Client: Which surface of the target does this binder cover? The target is 6-carboxy-5,6,7,8-tetrahydropterin synthase from Liquorilactobacillus, and the design is a 72-residue minibinder.

Target: MANLVFSYRIKSFFNASHAIRWDSGIGQRHSHTWEVNCEFRSQQGQTVVFKDLEDKLNNIFQKFSGSFLNQLEYFQEINPTVENVAVWLYKLVTPAVETLKVRLIRLEVAESPTRSYCISVVD

Starting binder: SREYLLAWERWYQTSLYNLHKLLRQAQQRLAAAERAGDRAGARFSRDAARGDQESIRETQVKLRATQELLRQ

Backbone model:
């Protein structure tokens, strides 16, 4: 018999600007609407309500949506590249959903229609 | 290519839809902070709304430019 794995996928958005730091100096500040796809798996196979996951994500994103990422404490010493933003979001979302007994297993971040940066959790 | 421009047009249109929603949410948080006398929360929400408004204007310019290129 096949082992079925069920997951929940939620597409979210936030607005933020960033400037990449180069050896030659700080780059131009520009804004993105950031598309974030999160995939969650229940830890014990229990049913999870999509609204509960969406509320957790909204609570996280509203704390920095509309901001300049370079000014956040996390990005004082970390360049706010798409890759580092994805890692940062992973670190924010993972503990936030633990109370729902779910685990973030994949996170995708896009700032364009054709490119995404993806993090997958390997067990 | 035309397919590339169409993808960006759709991206900007979706971005504008989401930005207007984000702006409304920031304005709701601002009103709530003002009612509560939460000056720090109000300042944060006001700055977020300003950022969303700026992004809307920038995205509208980009969308218009993309659509002009599609007409050529």
């Amino acid at each position: 018999m096949a082992n079925l794995v069920f997951s929940y996928r939620i597409k979210s958005f936030f607005n933020a600007s960033h400037a990449i730091r180069w050896d030659s100096g700080i780059g131009q500040r520009h804004s993105h609407t950031w598309e974030v796809n999160c995939e969650f798996r229940s830890q014990q196979g229990q049913t999870v309500v999509f609204k509960d996951l969406e509320d957790k994500l909204n609570n996280i994103f509203q704390k920095f949506s509309g901001s300049f990422l370079n000014q956040l404490e996390y990005f004082q010493e970390i360049n706010p590249t798409v890759e580092n933003v994805a890692v940062w979001l992973y670190k924010l979302v993972t503990p936030a959903v633990e109370t729902l007994k779910v685990r973030l297993i994949r996170l995708e971040v896009a700032e364009s229609p054709t490119r995404s940066y993806c993090i997958s959790v390997v067990d | 290519s035309r397919e590339y421009l169409l993808a960006w047009e759709r991206w900007y249109q979706t971005s504008l839809y989401n930005l207007h929603k984000l702006l409304r949410q920031a304005q709701q948080r601002l009103a709530a902070a003002e009612r509560a006398g939460d000056r720090a929360g109000a300042r944060f929400s006001r700055d977020a709304a300003r950022g969303d408004q700026e992004s809307i204007r920038e995205t509208q310019v980009k969308l218009r430019a993309t659509q002009e290129l599609l007409r050529q």

Consultant: It covers several strands and the loops beside them. On the binder's first helix, A7, W8 and W11 gather around target P113, while T14, S15, N18, L19 and L22 lie across target F13, F14, N15 and T33. On the second helix, D52 and S55 hydrogen bond to target N15, near the target loop from S65 to S67. All the structures and outcomes here are computed predictions, untested by experiment.

Client: Let's call the best design so far the reference, beginning with this one. Edits are always in the binder. In trial 1, do G51N and D52H improve complementarity at the interface?

Consultant: Yes, predicted binding improves. On the second helix, N51 gains a hydrogen bond to the backbone of target G66. H52 keeps the aspartate's bond to target N15 and adds packing against N15 and S65, so its ring may offer both polarity and surface. Either edit could be responsible, and both enter the reference.

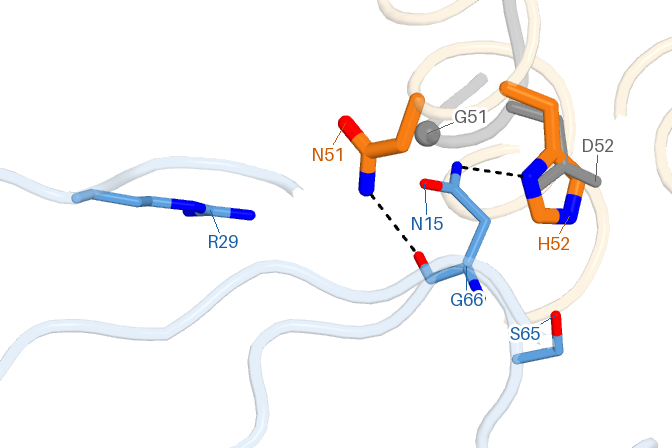
D52H and G51N near target N15, R29, S65 and G66, with old side chains gray, new ones orange and target residues blue. The close-ups each come from a single predicted structure, whose polar contacts are dashed; some don't hold up in repeat predictions, and the text doesn't count them.

Client: I'm worried A7L, W11D and L22M in trial 2 might wreck binding. Should I be?

Consultant: Yes, binding is predicted to worsen sharply. W11 spans target E35 and A110 through P113, whereas aspartate reaches only P113. L7 merely grazes that loop, and M22 loses target F14. Trading a broad ring for a small acid near another acid is the likeliest cost.

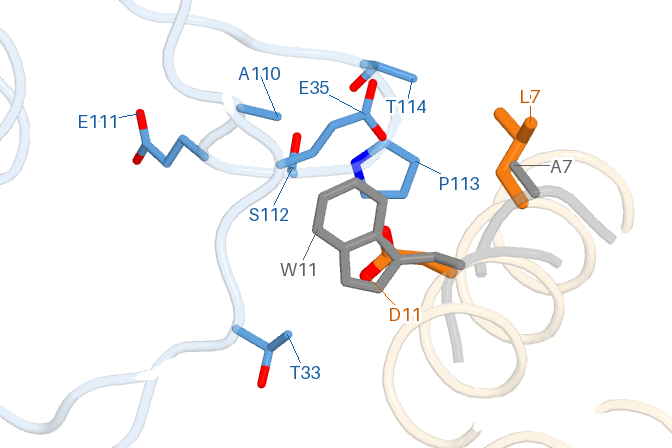
W11D and A7L beside target E35 and A110 through T114.

Client: With A7V, R29H and H52F in trial 3, does the binder hold on any differently?

Consultant: Yes, its predicted hold is far weaker. V7 still meets target P113, but H29 gives up a faint contact with target Q62. F52 rests on target N15 without histidine's hydrogen bond, and binder L22 loses its packing. A ring alone may be insufficient at 52.

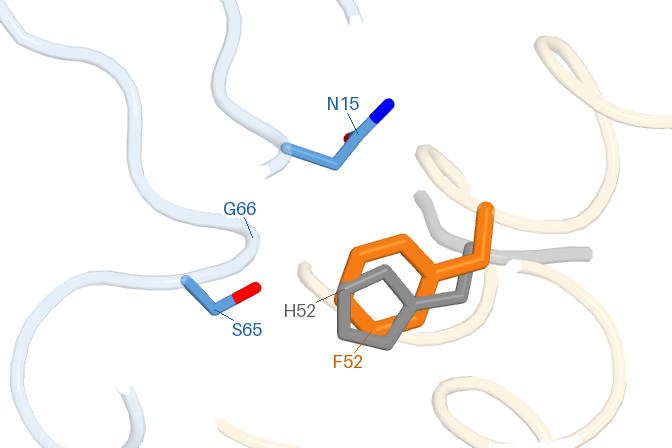
H52F with target N15, S65 and G66.

Client: Do W11L, L19A and F44Y make a better fit in trial 4?

Consultant: No, modelled binding is much worse. The binder has no reliable placement, so its new contacts are unknown. Shrinking W11 and L19 plausibly removes support at the target's P113 loop and N15, while F44 has only light contacts to lose.

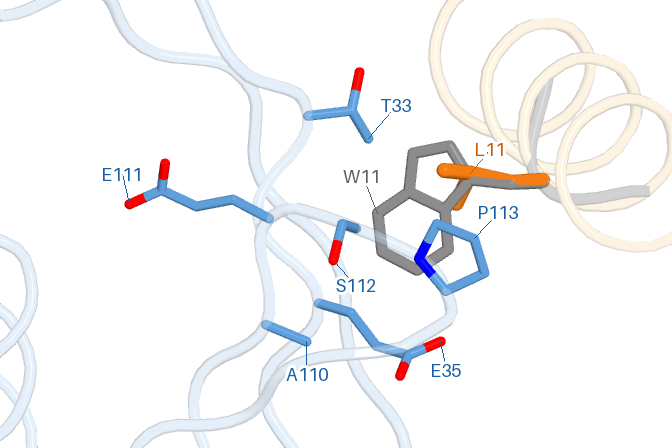
W11L laid onto the reference pose, near target E35 and A110 through P113.

Client: Should I fear for binding with N18D, L19I and A48E in trial 5?

Consultant: Yes, a large loss is predicted. D18 stays on target F13, but I19 hardly reaches target N15. Position 48 trades packing on target G66 for a hydrogen bond to S65. Other bonds form too, yet binder L22 comes off target F14 and N15, suggesting that the longer glutamate disturbs how the helices sit.

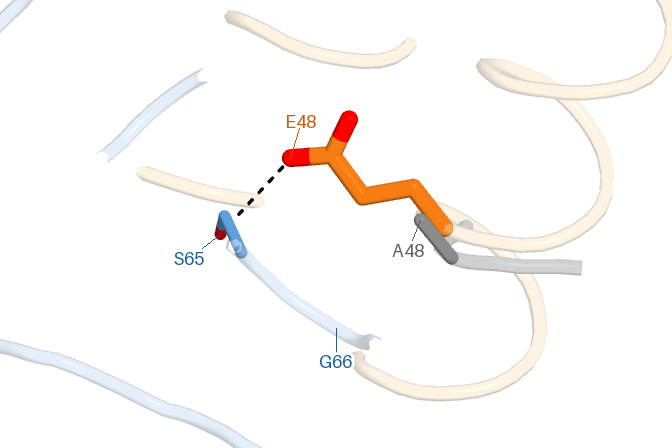
A48E beside target S65 and G66.

Client: If we swap in L22Y and A48L for trial 6, does the grip change?

Consultant: Yes, it is expected to loosen greatly. Y22 bonds to the backbone of target F13 and reaches F61, Q62 and S65, while L48 stays on target G66. However, binder positions 22 and 52 both lose target N15. The added bulk may push them away from it.

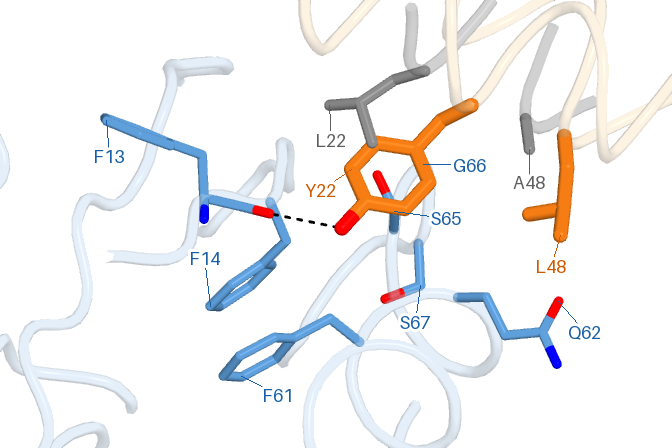
L22Y and A48L among target F13, F14, F61, Q62, S65 and G66.

Client: Does trial 7, with W11D, L19F and N51R, improve complementarity?

Consultant: No, predicted binding falls steeply, and no dependable pose emerges. The edits replace the side chains that meet the target's P113 loop, N15 and G66. Losing tryptophan is again a suspect, though the three effects cannot be separated.

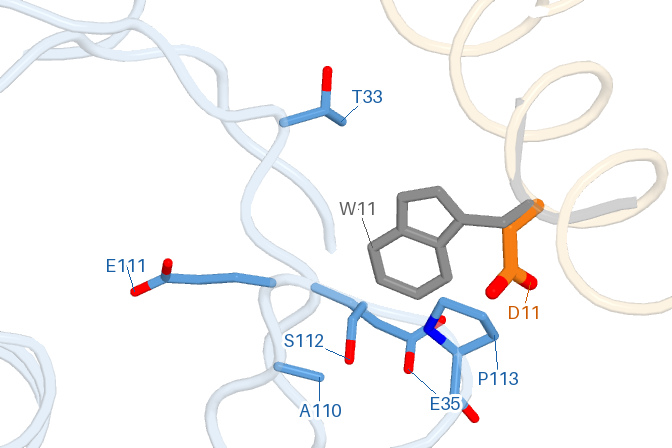
W11D overlaid on the reference pose, with target E35 and A110 through P113.

Client: Trial 8 has N18A, F44W and H52W. Need I worry about binding?

Consultant: Yes, it is predicted to be far weaker, with the binder's position left uncertain. Alanine offers target F13 less surface than N18 does, and tryptophan may be too large where H52 meets target N15 and S65. Both ideas are inferences from the old contacts.

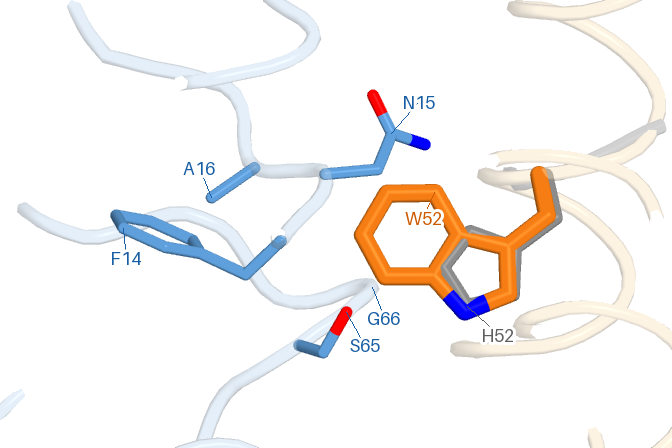
H52W placed on the reference pose, near target N15, S65 and G66.

Client: Do L19Y and D47N alter the binder's hold in trial 9?

Consultant: Yes, the computed hold weakens. Y19 keeps leucine's contact with target N15 and adds packing and a backbone hydrogen bond at target T33. Position 47 skims target G66 either way. These contacts don't explain the decline.

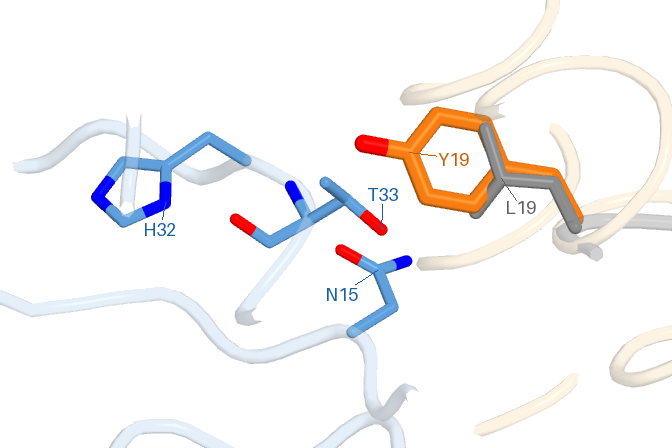
L19Y with target N15, H32 and T33.

Client: Is the interface better matched with L6R, N18F and R29K in trial 10?

Consultant: No, predicted binding worsens. Position 6 stays off the target, F18 keeps the contact with target F13, and K29 gains a bond to the backbone of target Q62. Binder L22 loses target N15, which may outweigh that gain.

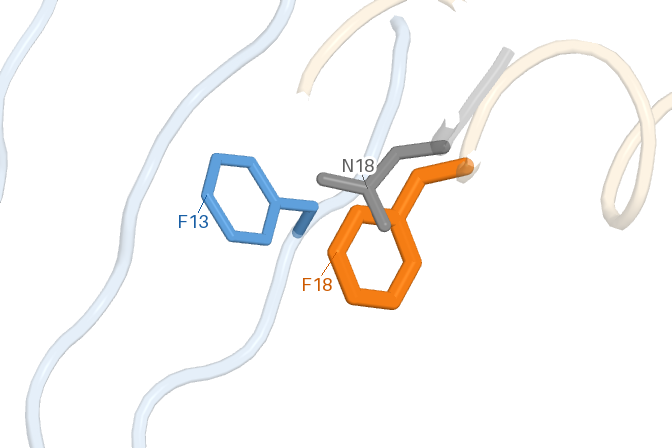
N18F beside target F13.

Client: Could W11L and A48K wreck binding in trial 11?

Consultant: Yes, the prediction is much worse, and it gives no trustworthy pose. Leucine probably cannot cover the target's P113 loop as tryptophan does, and lysine may crowd the spot where A48 meets target G66.

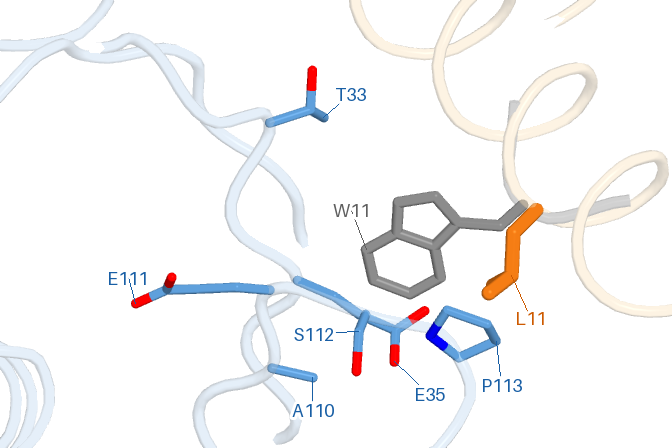
W11L superimposed on the reference pose, beside target E35 and A110 through P113.

Client: With Y4F, L22F and N51T in trial 12, does the binder hold on differently?

Consultant: Yes, it is predicted to hold on better. F22 keeps target F14 and N15 and adds F13, a plausible match for an aromatic ring. T51 retains the backbone bond to target G66 and now packs there too, while binder H52 gains a bond to target S65. Position 4 has no lasting contact before or after. No edit is isolated, and all three join the reference.

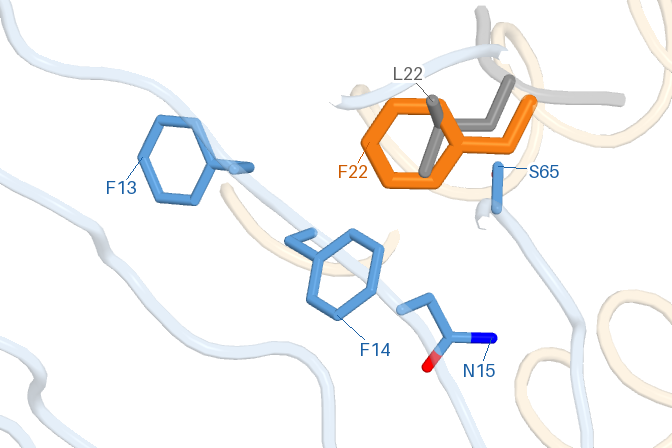
L22F among target F13, F14, N15 and S65.

Client: Do Q25E and T51S improve the fit in trial 13?

Consultant: No, modelled binding declines. E25 loses a slight contact with target Q62. S51 preserves threonine's contacts with target G66, but binder F44 and A48 stop packing against that loop. Threonine's methyl group may help seat the second helix.

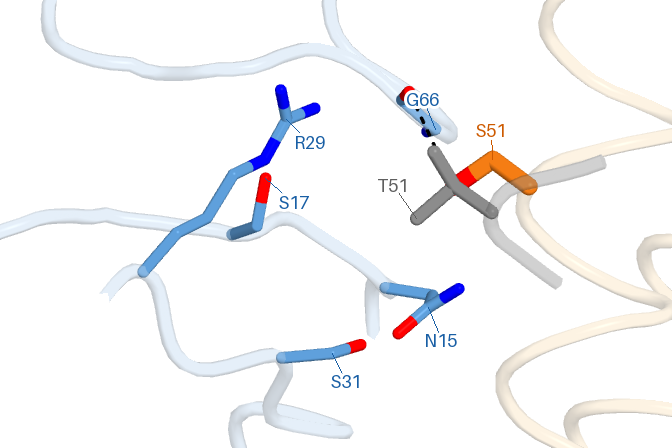
T51S near target N15, S17, R29, S31 and G66.

Client: I'm uneasy about F22L and H52D in trial 14. Should I be?

Consultant: Yes, binding is expected to worsen. Both restore starting residues. L22 loses target F13, and D52 keeps only its bond to target N15, giving up histidine's packing and the bond to target S65. Binder S55 also loses its bond to target S31. This supports the two rings as a pair.

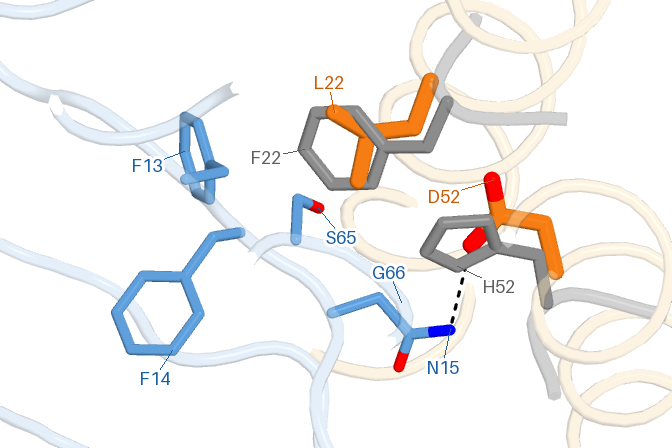
F22L and H52D with target F13, F14, N15, S65 and G66.

Client: Does swapping in N18S, F22K and A48Q change the grip in trial 15?

Consultant: Yes, the predicted grip is far poorer. S18 still touches target F13, but K22 and Q48 exchange their packing for hydrogen bonds to the target backbone, at F13 and at Q62 and S65 respectively. Flexible polar chains seem a poor substitute for close nonpolar contact here.

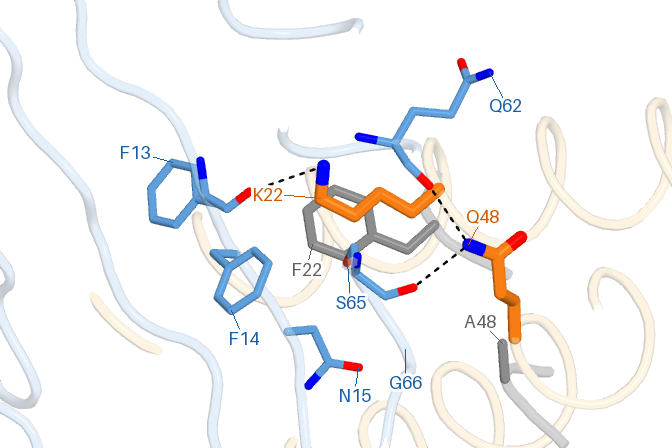
F22K and A48Q near target F13, N15, Q62, S65 and G66.

Client: In trial 16, do S15G, F22L and A48D improve complementarity?

Consultant: No, computed binding drops a long way. G15 loses target T33, and L22 only brushes target N15 and S65. D48 still meets target G66, but binder F44 leaves target S67. Glycine may loosen the helix, and a charge against the loop may be costly to bury.

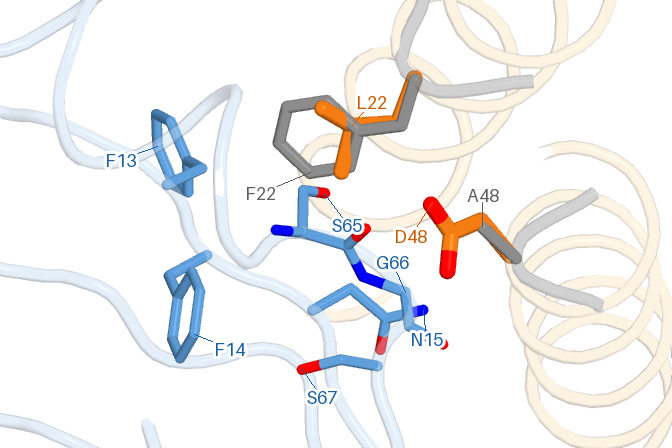
F22L and A48D beside target F13 through N15 and S65 through S67.

Client: Are N18V and L19T in trial 17 cause for concern?

Consultant: Yes, binding is predicted to weaken. V18 keeps the contact with target F13, while T19 trades leucine's packing on target N15 for a hydrogen bond to target T33. The lost packing may matter more than the new bond.

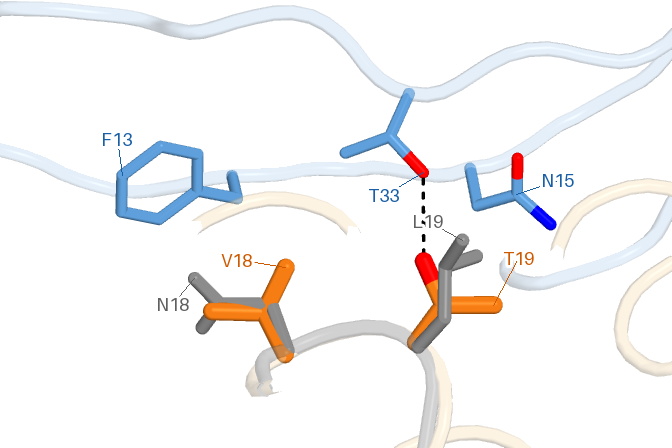
L19T and N18V with target F13, N15 and T33.

Client: If trial 18 pairs N18V with Q25K, is the hold any different?

Consultant: Not really; the prediction is about the same, so the reference stays. V18 again sits on target F13, and K25, like glutamine, only grazes target Q62. Valine appears tolerated, which points to L19T as the likelier problem in trial 17.

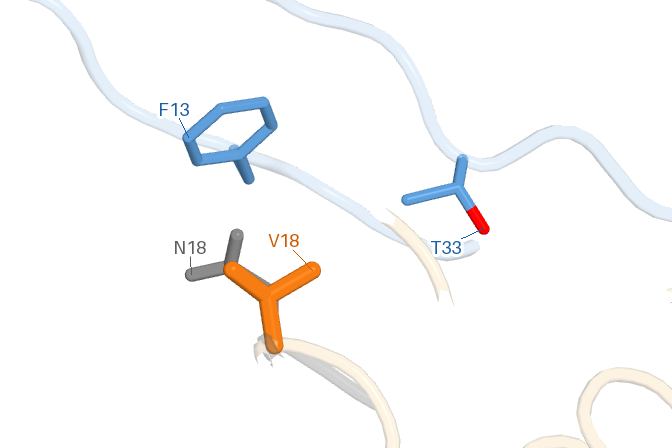
N18V near target F13 and T33.

Client: Do T14N, F22Y and D47E give a better fit in trial 19?

Consultant: No, predicted binding worsens. N14 stays on target F13, and E47 goes from skimming target G66 to a salt bridge with target R29. Y22 bonds to the backbone of target F13 but loses F14. Accommodating its hydroxyl may shift the packing, as it may in trial 6.

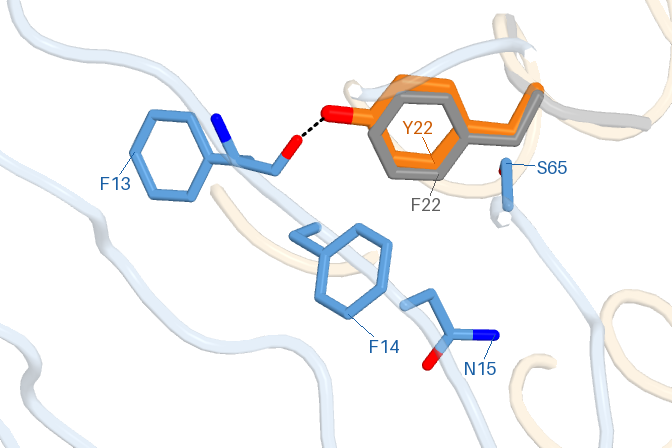
F22Y among target F13, F14, N15 and S65.

Client: Which design comes out best overall?

Consultant: The one from trial 12, which differs from the start by Y4F, L22F, G51T and D52H. Its predicted binding is far better than the starting design's, and its interface is modelled with confidence.

Final binder: SREFLLAWERWYQTSLYNLHKFLRQAQQRLAAAERAGDRAGARFSRDAARTHQESIRETQVKLRATQELLRQ

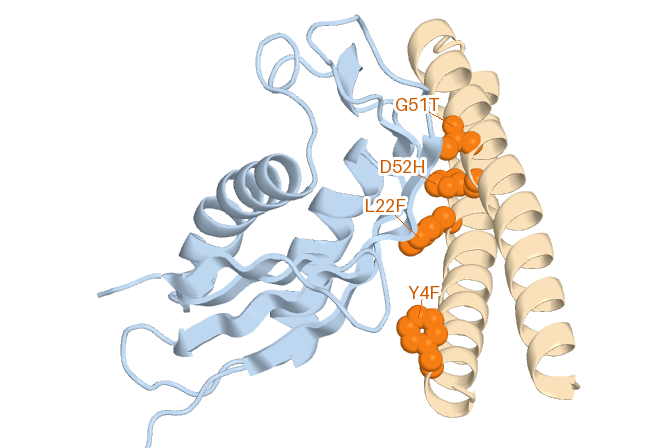
The final complex, with the target pale blue, the binder pale orange and side chains that differ from the start as orange spheres.

Client: So what does this target want from a binder?

Consultant: On the first helix, the predictions favor a broad tryptophan at 11 against the target's P113 loop, leucine at 19 on target N15, and phenylalanine at 22 across target F13, F14 and N15. On the second, they favor a small alanine at 48 against target G66, threonine at 51 bonding to that residue's backbone, and histidine at 52 both packing and bonding with target N15 and S65. Binder positions 18 and 25 seem to allow some variation.

The predictions argue against shrinking 11, adding bulk or charge at 48, and giving up packing at 19 or 22 for a hydrogen bond. Because the edits come in groups, each preference is an inference. The recurring pattern is that extra polar contacts do not rescue predicted binding when packing around target N15 is lost.